# Recognizing the loops and helices of a DUF433 domain-containing protein

A proline sits between a histidine and a leucine in a loop of the target, a DUF433 domain-containing protein. Its ring stiffens the backbone and presents a small nonpolar surface, in a neighborhood that also includes another loop, a strand and helices bearing charges of both signs. The binder is a helical miniprotein of 84 residues.

Target sequence: MSTHSGSIQRSFRLSRRTADLLDEASDASGETRNALTDRLLGEAVRTDRHPLIRFRSSEDGRREPWLIGTRLRVRQVITTVRAHGGDIDIASEYLGTAPTNVRAAVDYVADFGDEIERDIERAHEIERREKERWERGRAALT

Starting binder: MSREEREERVAEFAEELAREFFEEFKAEGGSSLEDWYALRREYARAAARRFDEEYGDEFDEDDKDEFLALFDERLYQLVEEYAR

Backbone model:
Amino acid sequence: MSTHSGSIQRSFRLSRRTADLLDEASDASGETRNALTDRLLGEAVRTDRHPLIRFRSSEDGRREPWLIGTRLRVRQVITTVRAHGGDIDIASEYLGTAPTNVRAAVDYVADFGDEIERDIERAHEIERREKERWERGRAALT
Amino acid sequence: MSREEREERVAEFAEELAREFFEEFKAEGGSSLEDWYALRREYARAAARRFDEEYGDEFDEDDKDEFLALFDERLYQLVEEYAR
Repeated sequence: MSTHSGSIQRSFRLSRRTADLLDEASDASGETRNALTDRLLGEAVRTDRHPLIRFRSSEDGRREPWLIGTRLRVRQVITTVRAHGGDIDIASEYLGTAPTNVRAAVDYVADFGDEIERDIERAHEIERREKERWERGRAALT
Repeated sequence: MSREEREERVAEFAEELAREFFEEFKAEGGSSLEDWYALRREYARAAARRFDEEYGDEFDEDDKDEFLALFDERLYQLVEEYAR
């Protein structure tokens, strides 16, 4: 008998309509029902707790939290706040967004900081790889 | 209903609820931005429920998101002005 540290089983009874919607979404996206349920439920719980945050797909295809009504990802706001010594007002001016939006991102990180750190690291790795690819392409032109 | 008409109704309801919740904030003894930040998520959840109760399925999720963003920003402005 093995215990899977990264997942556990829970059983739920769903209304017929909800179950049908889940099946349709699974078929349309190509995700298994388990993967889709885990993602949708996880995002919903986070959004319920942080109603000014929405999950959207980024350019790399991953889902990450965004500030509602903006084009700012939580990771972008946090990186900017850090770059300005933790000053929310300076970060909000730099980003062109209200201080209340910056505070919403900080509030989210208070609950989900480890996830945002992973988002930041992934964004850095993607940027590094794209820069290297661009430079190789330009070098080939000589 | 046209996109402009939907946007106008969303903005009007956001303003209406922001003013209503600002009066509730004051009635409960709120006086500072710090007081409001402590209640911000609760107000946003309540506003989302009020939107669903008022409109049901009449608007889509993008309209509801716009409503919440407008509501939150307007309530912040009212509290900020009051707290000065």

All structures and changes in binding described here are computed, not measured. Each mutant is made from the best design so far, called the reference, and compared with it. Substitutions are always in the binder. The first reference is the starting design, which the model cannot place on the target with confidence.

## The binder's second and third helices

According to the structural model, Y to E at position 37 decreases binding to the target. An aromatic ring on the second helix gives way to a carboxylate, but neither design has a reliable pose, so contacts cannot explain the difference.

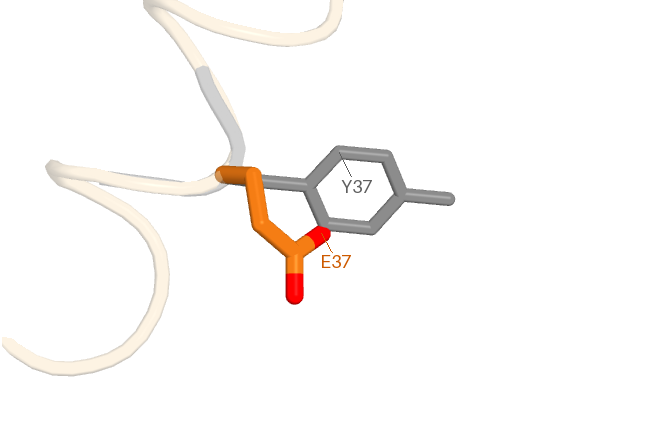
Y to E at position 37, with no target residue near enough to draw; close-ups show old side chains in gray, new ones in orange and target residues in blue. Throughout, dashed lines are the polar contacts of just the one model drawn; the description keeps to bonds found in a majority of the models.

With D to E at position 65, predicted binding goes down. This third-helix side chain keeps its charge and grows by one methylene group. The placement of the binder remains uncertain, and the starting design stays the reference.

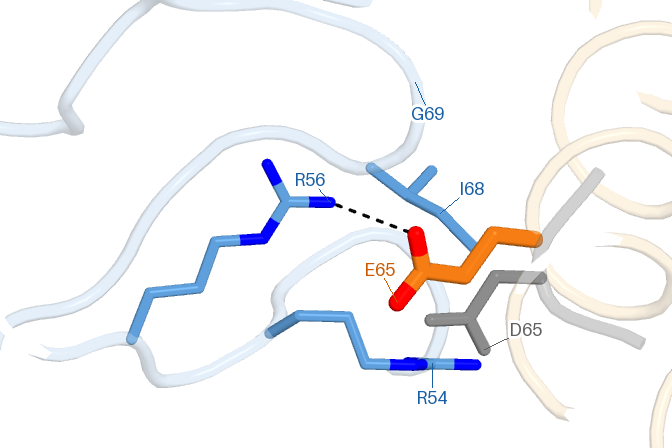
D to E at position 65, with target R54, R56, I68 and G69.

The computed verdict on Y to F at position 37, R to K at 40, A to K at 44 and R to H at 45 is a setback. Together they remove a hydroxyl and redistribute positive charge along the second helix. No trustworthy interface shows which change matters.

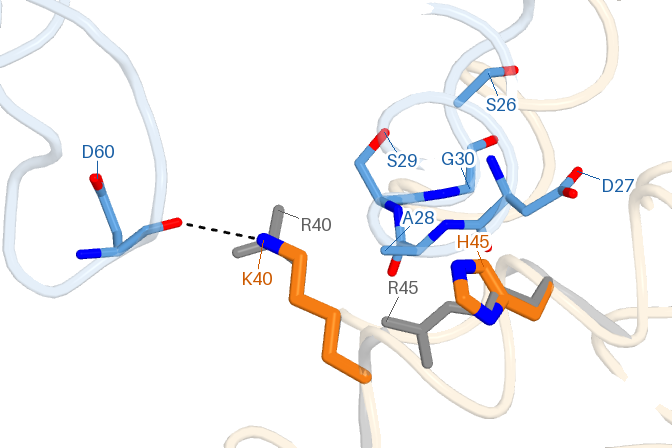
R to H at position 45 and R to K at 40, with target S26 through G30 and D60.

There is reason to expect that R to Q at position 41, together with L to I at 68, makes binding stronger. A confident pose appears, in which binder Q41 lies against the loop proline, target P51, and binder I68 meets the target's own I68. The neutral amide, the differently branched hydrocarbon or both could be responsible. This mutant becomes the reference.

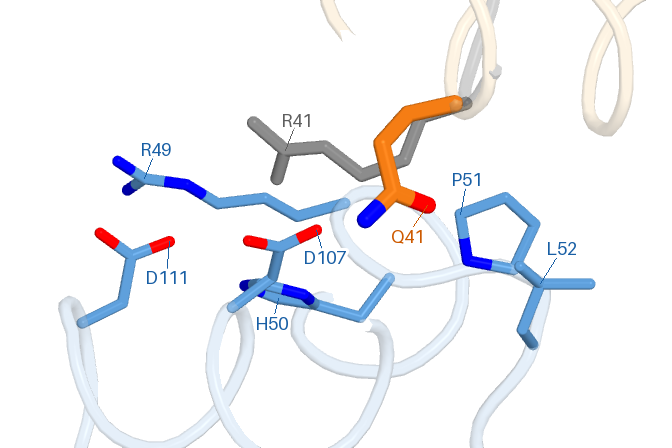
R to Q at position 41, with target R49 through L52, D107 and D111.

The mutant carrying Y to D at position 37 and I to V at 68 is predicted to bind far less strongly than the reference. Binder Y37 had rested against target R103, and binder I68 against target I68. Both replacements are smaller, so lost packing may be why the pose is no longer dependable.

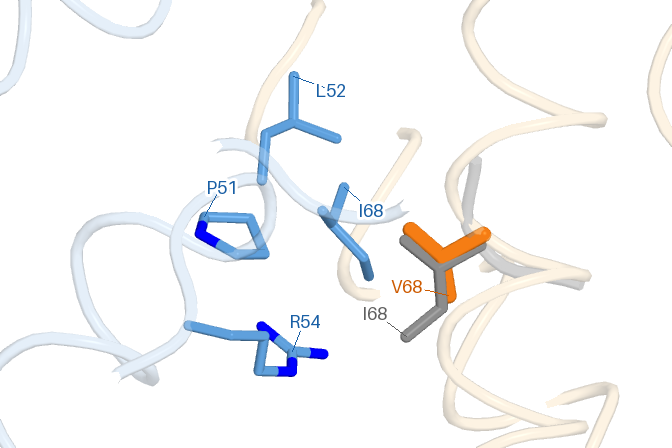
I to V at position 68, with target P51, L52, R54 and I68.

A mutant combining E to R at position 34, Y to F at 37, D to I at 65 and D to S at 72 binds much worse in the model. In the reference, binder E34 grazes target R103, beside binder Y37, while binder D65 forms a salt bridge with target R54 and binder D72 touches target L52. The mutant has no settled pose. Putting a positive charge near one target arginine and removing the acid from another are plausible causes, though neither is isolated here.

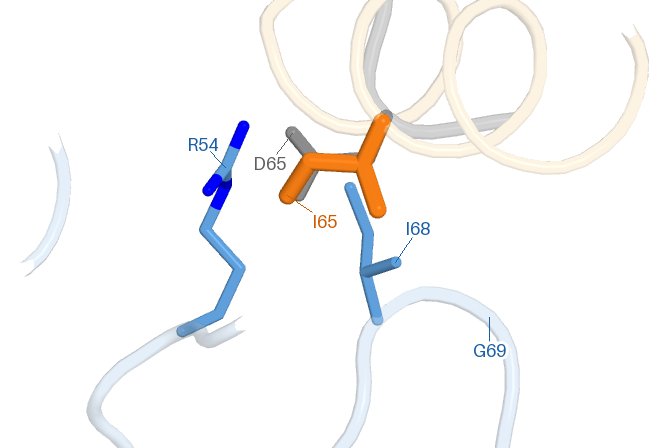
D to I at position 65, with target R54, I68 and G69.

## Along the target's loops

According to the model, combining W to M at position 36, Q to R at 41, A to Y at 69 and D to N at 72 increases binding. The restored binder R41 still lies against target P51, and adds hydrogen bonds to H50 and the R49 backbone, plus a salt bridge to D111. Binder Y69 covers target I68, G69 and T70, where alanine reached only I68. Binder M36 merely brushes target T100, against which tryptophan had packed, and binder N72 keeps the contact with target L52.

Elsewhere, binder R40 trades packing against target T100 for packing against R103 and a salt bridge with D107, and binder E73 gains a hydrogen bond to target N101. The credit cannot be divided, but glutamine at 41 is evidently not required for a confident pose. All four substitutions are carried forward.

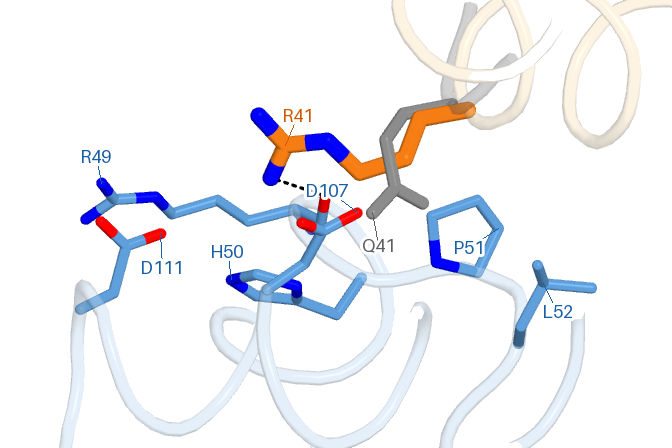
Q to R at position 41, with target R49 through L52, D107 and D111.

## The binder's acidic side chains

With E to M at position 34, modelled binding goes down sharply. In the new reference, binder E34 forms a salt bridge with target R103. Methionine is long and flexible but has no charge to offer, which probably explains why the model can no longer place the binder reliably.

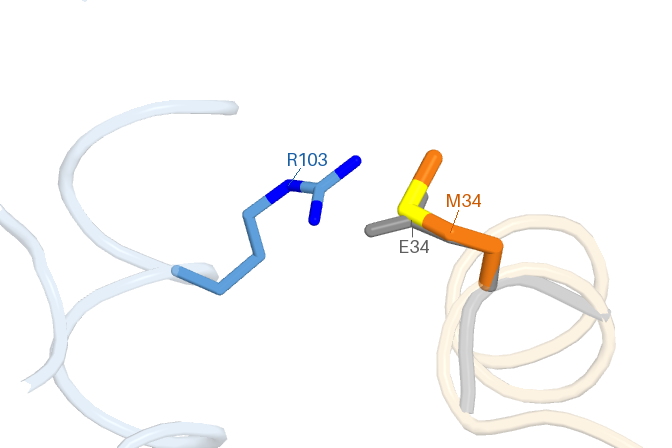
E to M at position 34, with target R103.

For E to W at position 34, the prediction is a large setback. An indole ring can stack against an arginine, yet no convincing pose emerges here. Aromatic bulk appears unable to replace the ion pair with target R103.

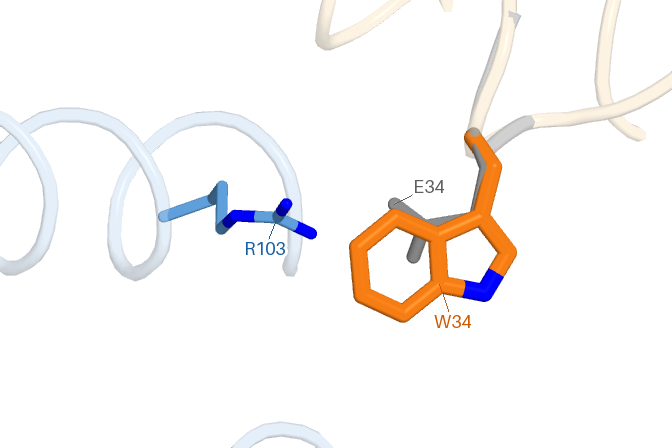
E to W at position 34, with target R103.

D to I at position 65, now made alone, can be expected to make binding much weaker. Binder D65 touches target R54 and I68 and pairs with the charge of R54. Isoleucine might suit the nonpolar neighbor, but the pose becomes uncertain, suggesting that the salt bridge is the more valuable interaction.

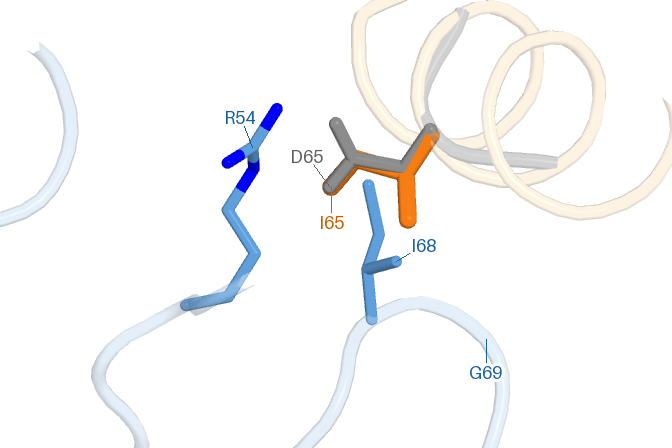
D to I at position 65, with target R54, I68 and G69.

Assessed against the reference, the mutant with R to M at position 41, I to V at 68, Y to H at 69 and E to I at 73 has far weaker predicted binding. It gives up the groups that bond to target R49, H50, D111 and N101, and shrinks both side chains covering target I68. Any of these losses could account for its lack of a credible pose.

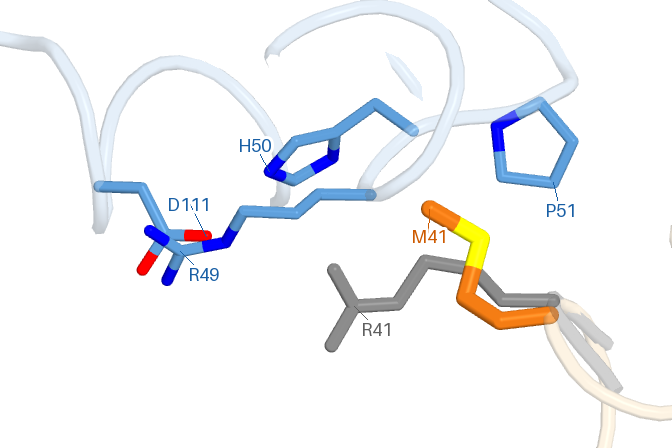
R to M at position 41, with target R49, H50, P51 and D111.

The mutant with E to K at position 73 is predicted to bind much worse. Binder E73 had touched target A98 and hydrogen-bonded to N101, whereas the mutant cannot be positioned with confidence. Lysine is longer and positive, and its side chain cannot accept a hydrogen bond, so it may be a poor partner for that amide.

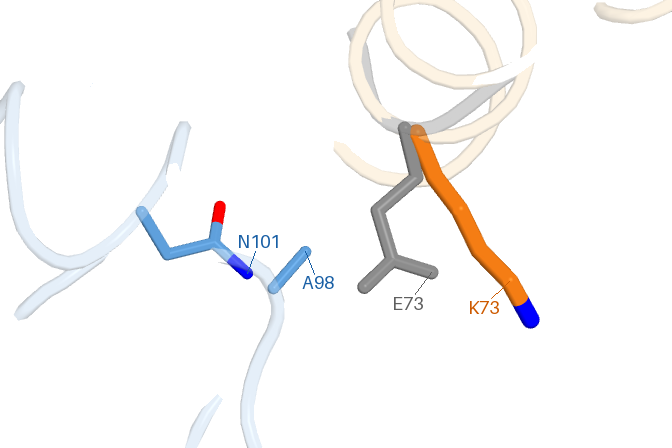
E to K at position 73, with target A98 and N101.

According to the structural model, E to S at position 34 greatly decreases binding. Serine is polar but short and neutral, and the pose is again unreliable. With flexible, aromatic and small polar replacements all faring badly, the likely common cause is loss of the salt bridge to target R103.

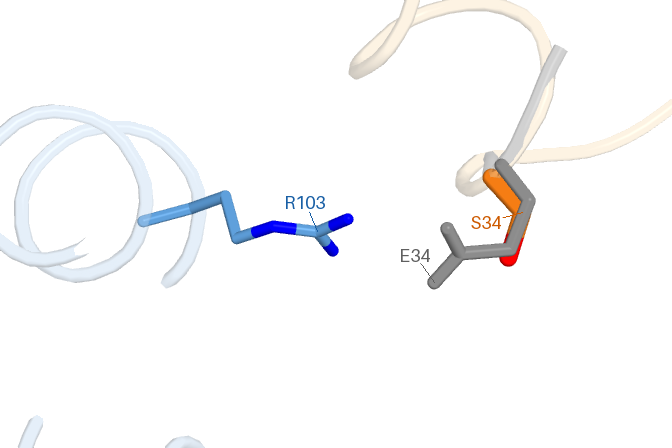
E to S at position 34, with target R103.

## Between target P51 and T100

With M to Q at position 36, A to G at 44, R to E at 45 and N to V at 72, computed binding falls steeply. In the reference, binder A44 nestles against target P51 and L52, and binder R45 hydrogen-bonds to the backbone of target D48 and R49. Binder M36 and N72 touch target T100 and L52, respectively. Glycine removes a methyl group and tends to loosen helices, while glutamate cannot donate to backbone carbonyls. Either could contribute to the loss of a definite pose, as could the other changes.

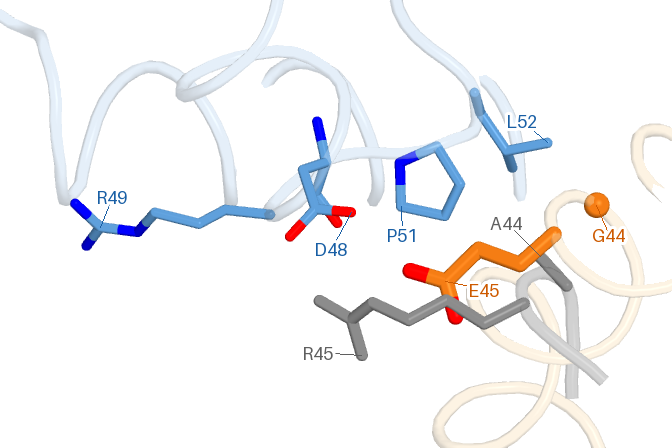
R to E at position 45 and A to G at 44, with target D48, R49, P51 and L52.

The predicted result of R to Q at position 40 is a large improvement. Binder R40 had a salt bridge with target D107, but also pressed close to the like charge of target R103. Glutamine gives up both while keeping the packing against target L52 and the hydrogen bonds to T100, including its backbone. Relief of repulsion seems to outweigh the lost ion pair, even though binder R41 also loses its hydrogen bond to target H50. This mutant becomes the reference.

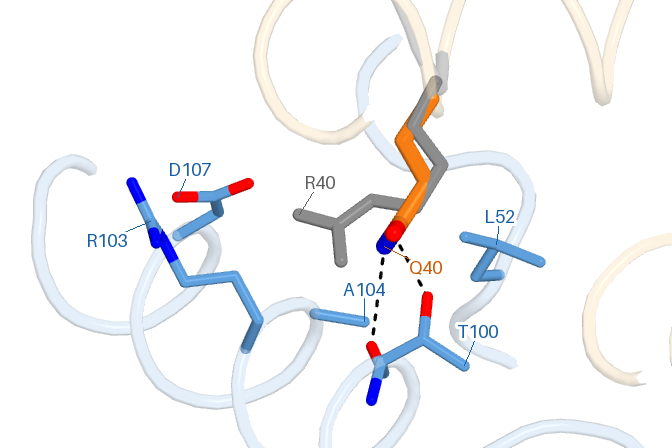
R to Q at position 40, with target L52, T100, R103, A104 and D107.

There is reason to expect that E to N at position 73 makes binding stronger. Both side chains hydrogen-bond to target N101, so the contacts alone do not explain the gain. A compact neutral amide may make that bond at a lower cost in shed water than a charged group, a reading that also fits the lysine result. N73 is retained.

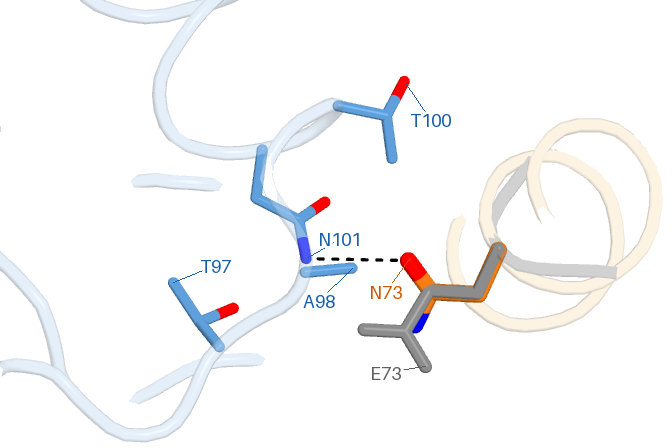
E to N at position 73, with target T97, A98, T100 and N101.

The mutant with Y to L at position 76 is modelled as binding far less strongly than the reference. The tyrosine, on the third helix, spans target A98, P99 and T100, whereas leucine reaches only T100. Binder N72 gains a contact with target T100, but binder E34 loses its salt bridge and binder N73 its hydrogen bond. The broad ring may therefore help seat both helices.

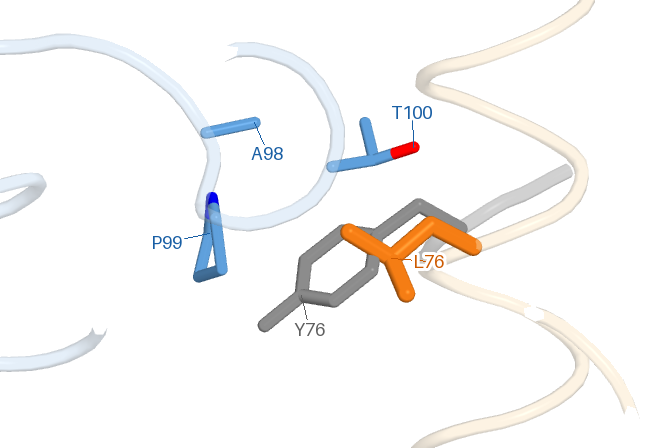
Y to L at position 76, with target A98, P99 and T100.

The mutant with R to Q at position 45 binds worse in the model. Glutamine keeps the contact with target P51 and the hydrogen bond to the D48 backbone, but misses the backbone of R49. Arginine's longer reach and forked donor group probably let it engage both residues at once.

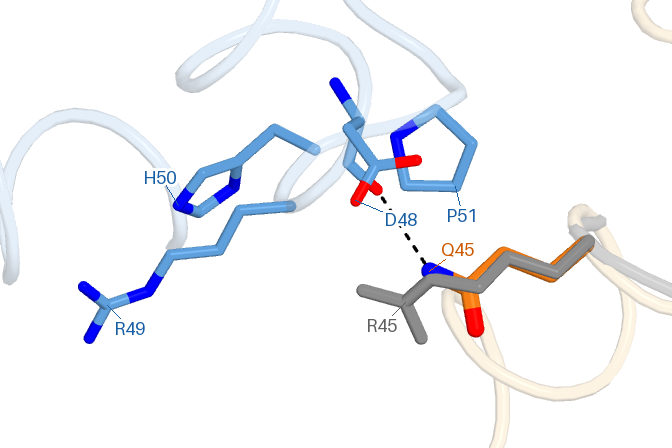
R to Q at position 45, with target D48, R49, H50 and P51.

According to the model, combining Q to N at position 40, D to A at 65, N to E at 72 and Y to W at 76 greatly decreases binding. These changes shorten the amide that reaches target T100, remove the partner of target R54, put a charge beside target L52 and enlarge the ring over target P99. No reliable pose remains, and the individual effects cannot be separated.

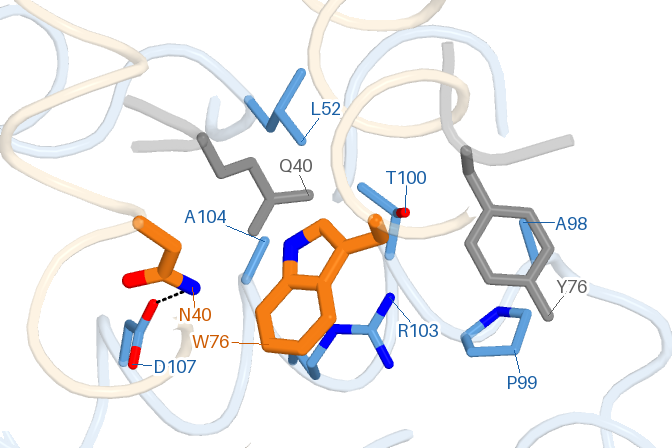
Q to N at position 40 and Y to W at 76, with target L52, A98 through T100, R103, A104 and D107.

## The interface as a whole

The best design is the reference that acquired N73, and it is predicted to bind far better than the start. It differs from the start in carrying M36, Q40, I68, Y69, N72 and N73.

Final binder: MSREEREERVAEFAEELAREFFEEFKAEGGSSLEDMYALQREYARAAARRFDEEYGDEFDEDDKDEFIYLFNNRLYQLVEEYAR

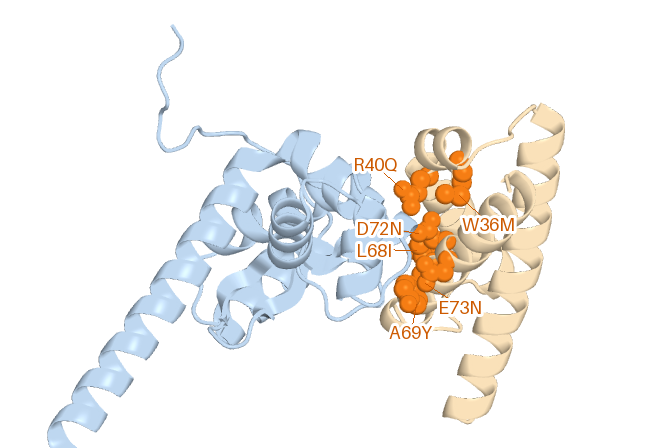
The final complex, with the target pale blue, the binder pale orange and side chains that differ from the start as orange spheres.

The predictions favor a binder that meets the target's arginines with acids: glutamate at 34 for target R103 and aspartate at 65 for target R54. Near target T100 and N101 they favor neutral amides, glutamine at 40 and asparagine at 73, together with a tyrosine at 76 lying across target A98 through T100. At the backbone of target D48 and R49, arginine is preferred to glutamine at binder position 45.

Other preferences rest mainly on contacts and combined substitutions, and are less certain. Binder R41, A44 and N72 surround target P51 and L52, binder I68 and Y69 cover the loop at target I68, and binder Y37 rests on target T100 and R103.

The predictions argue against neutralizing the acids at 34 and 65, placing positive charge at 40 or 73, and exchanging the ring at 76 for a smaller aliphatic side chain. On this target, they favor a salt bridge where it can form without crowding a like charge.